# Single-residue edits to a nanobody against a Cardiobacterium DUF4878 protein

The target was a DUF4878 domain-containing protein from Cardiobacterium.

Target sequence: MKKLLLTFTAILASIAHAADSPKETAQTFFHELFAGDADKAAELIYLSPEVIQESAQQGIDEAMLKSQIIELITMRREQAVKEGSIPTAEVGDITYTSSDKTAAKVAITLKKPKSGKSGGESDTLDLIKTDKGWKINLQ

Starting nanobody, numbered sequentially along the chain: EVQLVESGGGLVQTGDSLRLSCAASGSFFWLYPVAWFRQAPGKQRELVARVLGFVPLYYADFAKVRFTISRDTAKQTVYLQMSSLRPEDTAVYYCAVTKSRRYYWGQGTQVTVSS

Predicted structure:
Amino acid sequence: MKKLLLTFTAILASIAHAADSPKETAQTFFHELFAGDADKAAELIYLSPEVIQESAQQGIDEAMLKSQIIELITMRREQAVKEGSIPTAEVGDITYTSSDKTAAKVAITLKKPKSGKSGGESDTLDLIKTDKGWKINLQ
Amino acid sequence: EVQLVESGGGLVQTGDSLRLSCAASGSFFWLYPVAWFRQAPGKQRELVARVLGFVPLYYADFAKVRFTISRDTAKQTVYLQMSSLRPEDTAVYYCAVTKSRRYYWGQGTQVTVSS
């Protein structure tokens, strides 16, 4: 019983930890984006009510929007494979951008095989905390 | 920071076509929704069209039939194809992305449609 409880707690904590931290959300997102499951990467992208409403006016519901995001990710990954340079992401420090700590910015360095380990392209991503955990905010 | 550059504007005649391009810096531009806005002299800036991935999310009424927004993710470029241009389409056209809940704008490209 004690062993089983620790196993379940570790699994639940691992899942909740990935959902509860903006840094770990970004890490999971880039792993799924480049090397993992495009469905799982798309689930970590925030769809605002405004975007959902605009797409609905074009006859595109939320499920169709998610499918389009999955297709976008898949096509971009296929292009990277053709170019022989699937990047990896190094996720840096976070900065909270709201006083209630529900918005954050994270530093990202993209590394490509041909560029070596010393160089990379740097950028930032915004994240927002939702009822379902942290999500990548592109809106 | 995201830097956006519009191009493709110019002087054309009524009925002509023109394709505007929006190029952006930043490694993740291909993920962002992108919008085209326009501003005619003495008027407020108005939304023309918006795209997420390959999906147009919005067209203004004046644009629904004559304009097409599209995207080339490999080149990190968004286009506005304008057909059947009219003098009332004369404006500075801007592309924009939302980041950190603010719009980031390019410098704009002038479109002038003569009679």

All structures and outcomes were computed rather than measured, with each edit judged by comparing predicted interfaces.

## 1. Y32W

Binder Y32, in CDR1, packed against target L138. With tryptophan in its place, the variant underperformed the parent in silico and was dropped. W32 still rested on L138, so the larger ring found no additional partner, although the contacts alone did not explain the decline.

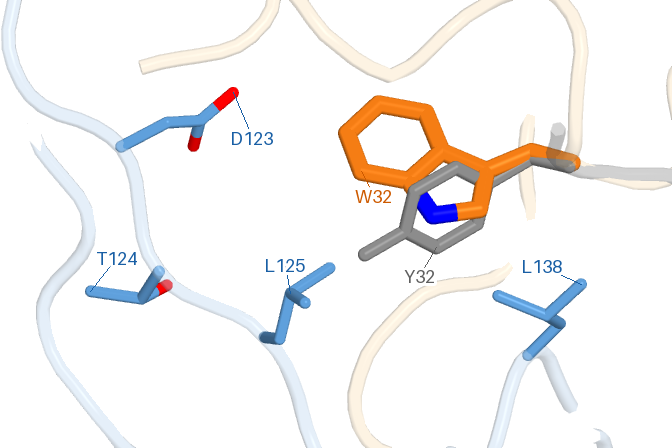
Binder Y32W beside target D123, T124, L125 and L138, with the old side chain in gray, the new one in orange and target residues in blue. In every panel, a dashed line is a polar contact in that particular model; only those that persist from model to model count as bonds in the text.

## 2. S100Q

In CDR3, binder S100 hydrogen-bonded to target K105 and D126, with a backbone hydrogen bond to D126 as well. Lengthening it to glutamine left the modelled interaction about the same, and the parent was retained. Q100 lost these bonds and simply packed against D126, suggesting that they were dispensable or offset by the packing.

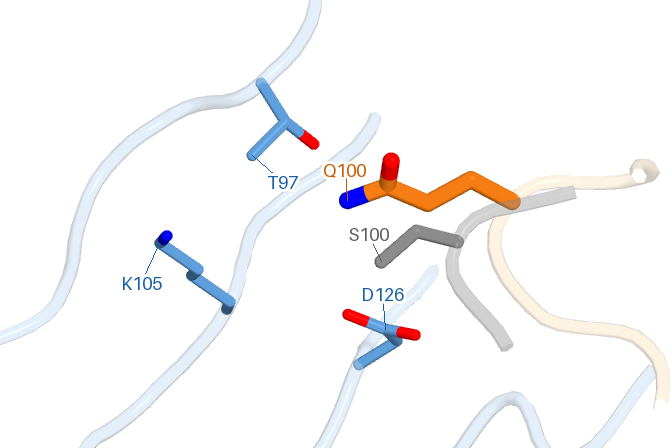
Binder S100Q with target T97, K105 and D126.

## 3. L52I

Binder L52, in CDR2, only grazed target L47, V51 and L65. Its isomer isoleucine was computed to be neutral and was not adopted. I52 made the same faint contacts, while binder V55 gained target L65 and binder A74 gained target Q79. This loosely contacted hydrophobic patch seemed to accept either shape.

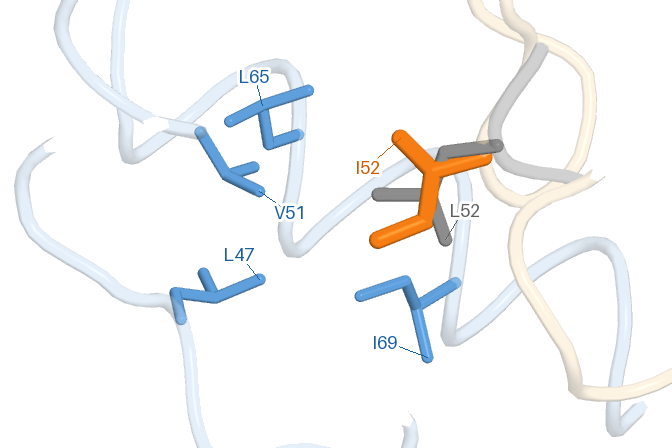
Binder L52I with target L47, V51, L65 and I69.

## 4. K99Y

Binder K99, in CDR3, formed a salt bridge with target D123 and a hydrogen bond to the backbone of target T124. The modelled interaction got weaker with tyrosine, so lysine stayed. Y99 merely brushed target T124, D126 and Q139. An uncharged ring probably could not replace a flexible, positive side chain beside this acidic strand.

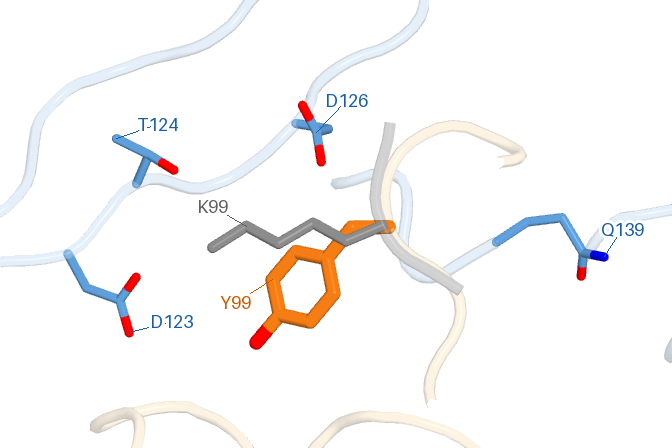
Binder K99Y with target D123, T124, D126 and Q139.

## 5. G53V

Binder G53, in CDR2, made only glancing contact with target L72. The valine variant performed on a par with the parent in silico and was set aside. V53 packed against target Q68, I69 and L72, and binder L31, V55 and L57 gained contacts. However, binder F54 lost target M75, binder V55 lost target Q68, and binder T98 lost target Q139. The branched side chain may have filled space at the cost of disturbing other contacts.

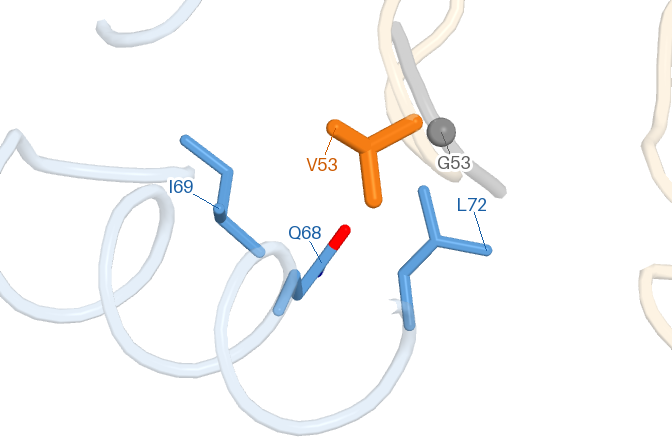
Binder G53V with target Q68, I69 and L72.

## 6. L31K

In CDR1, binder L31 lay against target F29 and L138. Lysine here was computed to be strongly unfavorable and was rejected. The variant could not be placed reliably on the target, so its contacts were unknown. The likely cause was the cost of burying a charge among nonpolar side chains.

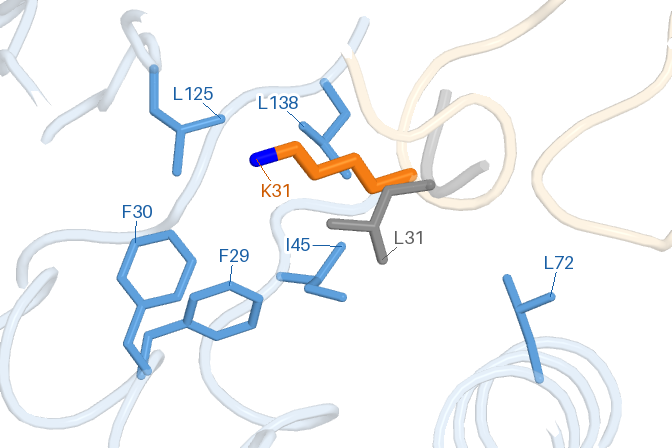
Binder L31K, overlaid on the parent's pose, with target F29, F30, I45, L72, L125 and L138.

## 7. F54W

Binder F54, in CDR2, packed on L72 and M75 of a target helix. Enlarging it to tryptophan made no appreciable difference to the modelled interaction, and the parent stood. W54 kept both contacts, reached target Q68 and E71, and made a backbone hydrogen bond to Q68. The helix face apparently had room for a larger ring without rewarding it.

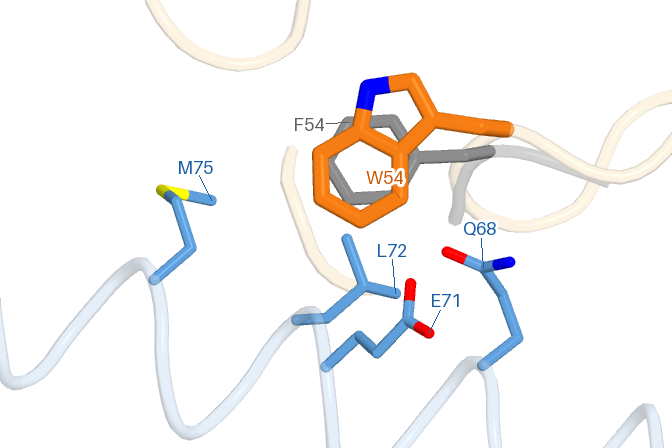
Binder F54W with target Q68, E71, L72 and M75.

## 8. T98K

Binder T98, in CDR3, rested against target Q139. The lysine variant outperformed the parent in silico and became the new parent. K98 itself only skimmed target L138 and Q139, but binder L31 gained target L33, and binder L52 and V55 both gained target L65. The benefit may have come from better seating of the other loops, since the lysine's own contacts did not account for it.

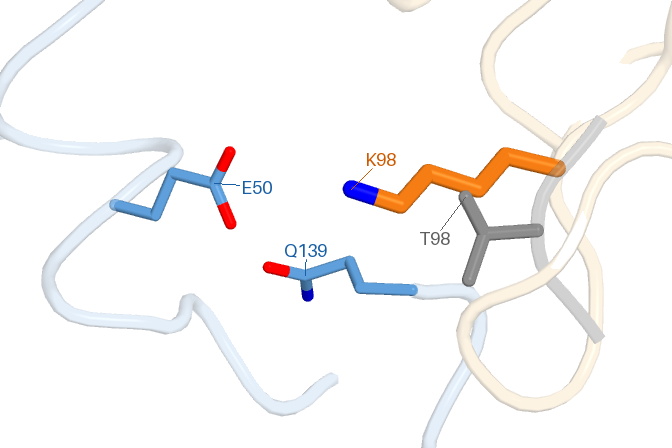
Binder T98K with target E50 and Q139.

## 9. F54G

This edit removed the ring of binder F54, which lay on target L72 and M75. The variant underperformed in silico and was discarded. G54 made only a backbone hydrogen bond to target Q68. Although binder T73 picked up target M75, binder S27, L31 and L52 lost target L110, L33 and L65, respectively. Given that tryptophan was tolerated, the position seemed to need a side chain covering the hydrophobic helix face.

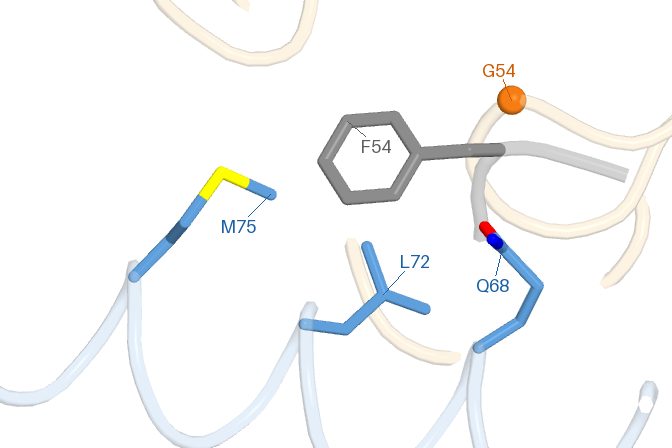
Binder F54G with target Q68, L72 and M75.

## 10. F28L

Binder F28, in CDR1, contacted target F30, I108, L110, D123 and L125. With leucine, the modelled interaction got stronger, and the edit was carried forward alongside T98K. L28 packed only on target F30 and L110, and binder S27 lost its contact with L110. The shorter contact list did not explain the gain, but a smaller hydrophobic side chain may have fitted the site with less strain.

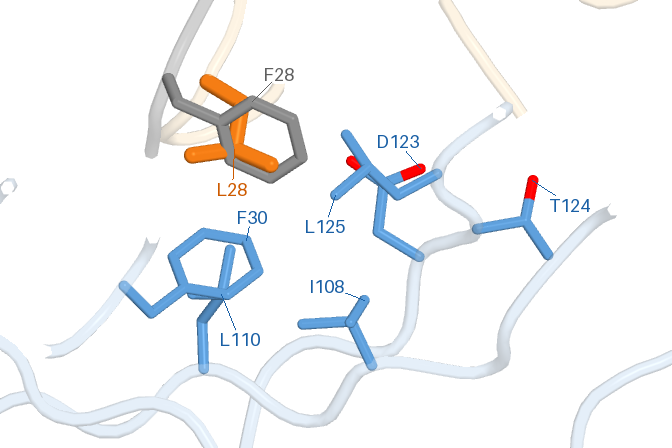
Binder F28L with target F30, I108, L110, D123, T124 and L125.

## 11. P56I

Binder P56, in CDR2, was in marginal contact with target Q58. Isoleucine was computed to be neither favorable nor unfavorable, so proline remained. I56 touched Q58 just as lightly, consistent with a peripheral position where proline's rigidity mattered little.

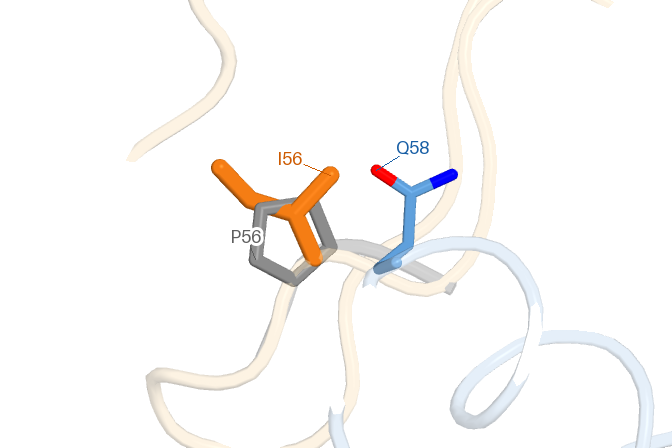
Binder P56I with target Q58.

## 12. Y59F

Binder Y59, also in CDR2, likewise grazed target Q58. The phenylalanine variant matched the parent in silico and was not kept. F59 had no persistent contact with the target, suggesting that the tyrosine hydroxyl had contributed little.

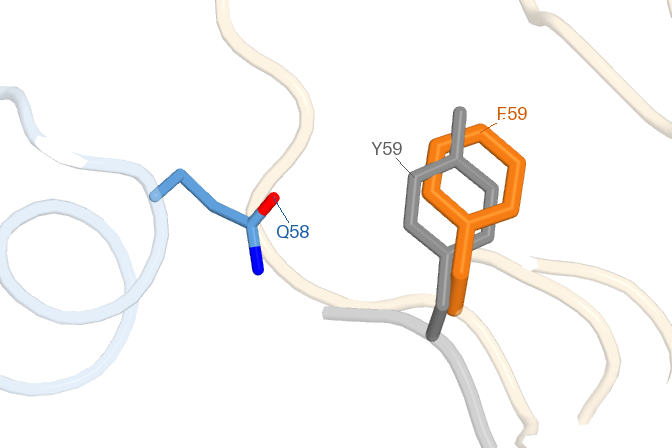
Binder Y59F with target Q58.

## 13. L28R

Binder L28, packed on target F30 and L110, was changed to arginine. The modelled interaction got much weaker, and leucine was retained. R28 kept L110, formed a salt bridge with target D123 and hydrogen-bonded to the backbone of target T124, but it lost F30. The new polar bonds probably could not repay the lost packing and the cost of bringing a charge into a hydrophobic site.

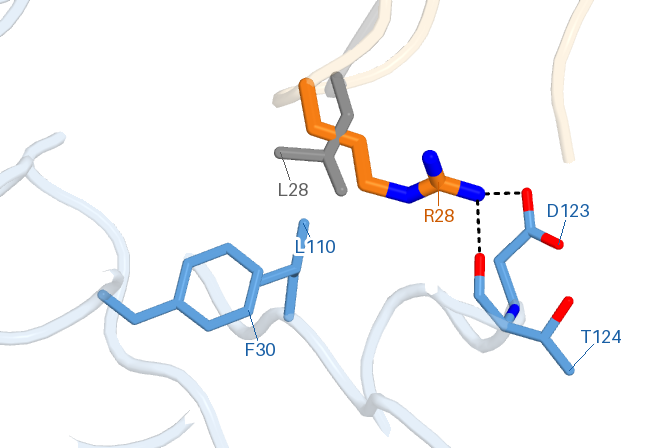
Binder L28R with target F30, L110, D123 and T124.

## 14. G53A

Binder G53, which scarcely reached target L72, was given a methyl group. The edit was computed to be favorable and joined T98K and F28L in the parent. A53 packed against target Q68, I69 and L72, and neighboring binder F54 gained target E71. Alanine thus reached the same residues as valine without the losses elsewhere. This suggested a space suited to a small side chain, though valine had been tried in an earlier parent.

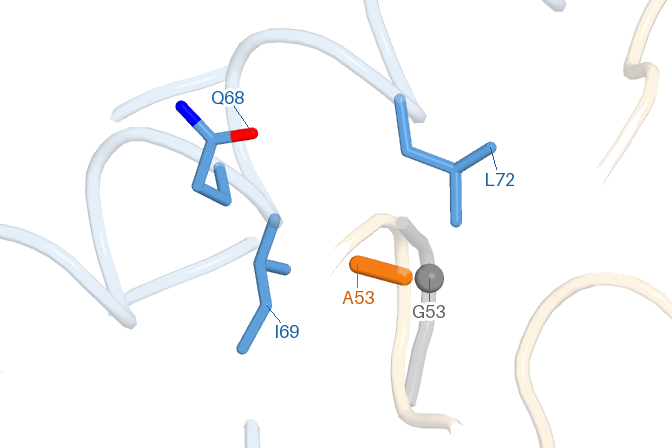
Binder G53A with target Q68, I69 and L72.

## 15. L57S

In CDR2, binder L57 packed against V51, E54 and S55 of a target helix. Serine underperformed leucine in silico and was not adopted. S57 had only faint contact with target E54, S55 and Q58, and binder T73 lost its packing on target R76. A short polar side chain was probably unable to cover the helix surface around V51.

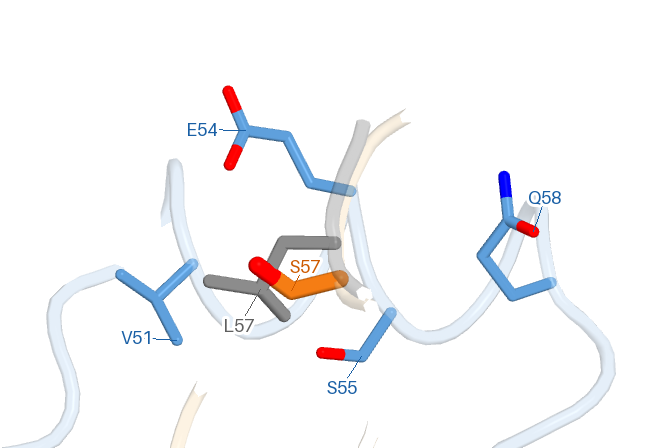
Binder L57S with target V51, E54, S55 and Q58.

## 16. L28I

Binder L28, resting on target F30 and L110, was exchanged for isoleucine. The modelled interaction was essentially unchanged, and the parent was kept. I28 held both contacts. Binder S27, F54 and T73 gained target L110, Q68 and M75, respectively, while binder P33 lost target L138 and binder T73 lost target L72 and its backbone hydrogen bond to target R76. The site appeared to accept either aliphatic shape.

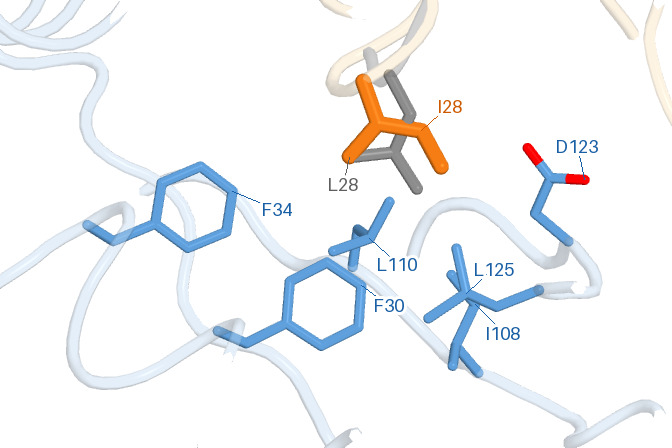
Binder L28I with target F30, F34, I108, L110, D123 and L125.

## Final design

The best design was variant 14, carrying F28L, G53A and T98K. It outperformed the starting nanobody in silico by a wide margin, and its interface was predicted with confidence.

Final sequence: EVQLVESGGGLVQTGDSLRLSCAASGSLFWLYPVAWFRQAPGKQRELVARVLAFVPLYYADFAKVRFTISRDTAKQTVYLQMSSLRPEDTAVYYCAVKKSRRYYWGQGTQVTVSS

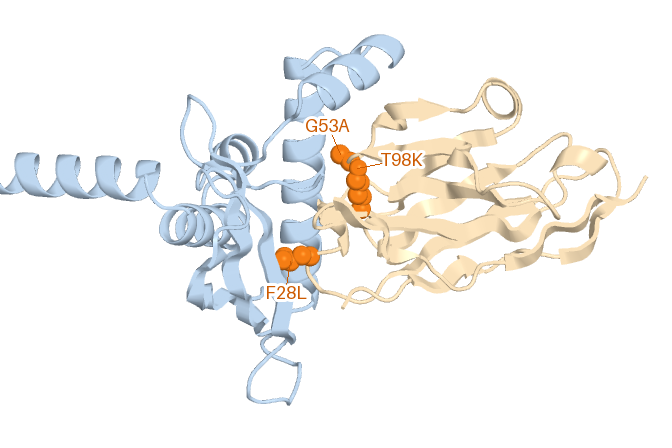
The final complex, with the target in pale blue, the binder in pale orange and side chains that differ from the start as orange spheres.

## What the predictions favor

The predictions favored a largely hydrophobic CDR1: leucine or isoleucine at binder position 28 against target F30 and L110, leucine at 31 against target F29, L33 and L138, and tyrosine over tryptophan at 32. In CDR2, they favored a small alanine at 53 and an aromatic ring at 54 along the target's Q68–M75 helix, with leucine at 57 covering target V51. In CDR3, they favored lysine at 99, paired with target D123, and lysine over threonine at 98, possibly through an indirect effect.

Other contacts in the final model were never tested by an edit. These included binder W30 against target L33, L72, I73 and R76, the salt bridge from binder R50 to target E54, and hydrogen bonds from binder framework residues T73 and Q76 to target R76. Binder positions 52, 56, 59 and 100 tolerated the one substitution tried at each.

The predictions argued most strongly against a positive charge at binder positions 28 and 31, even where it made a salt bridge. They also disfavored stripping the hydrophobic bulk from 54 or 57 and giving up the charge at 99. Additional contacts alone were a poor guide to predicted binding strength, which appeared to depend more on matching each side chain's size and polarity to its site.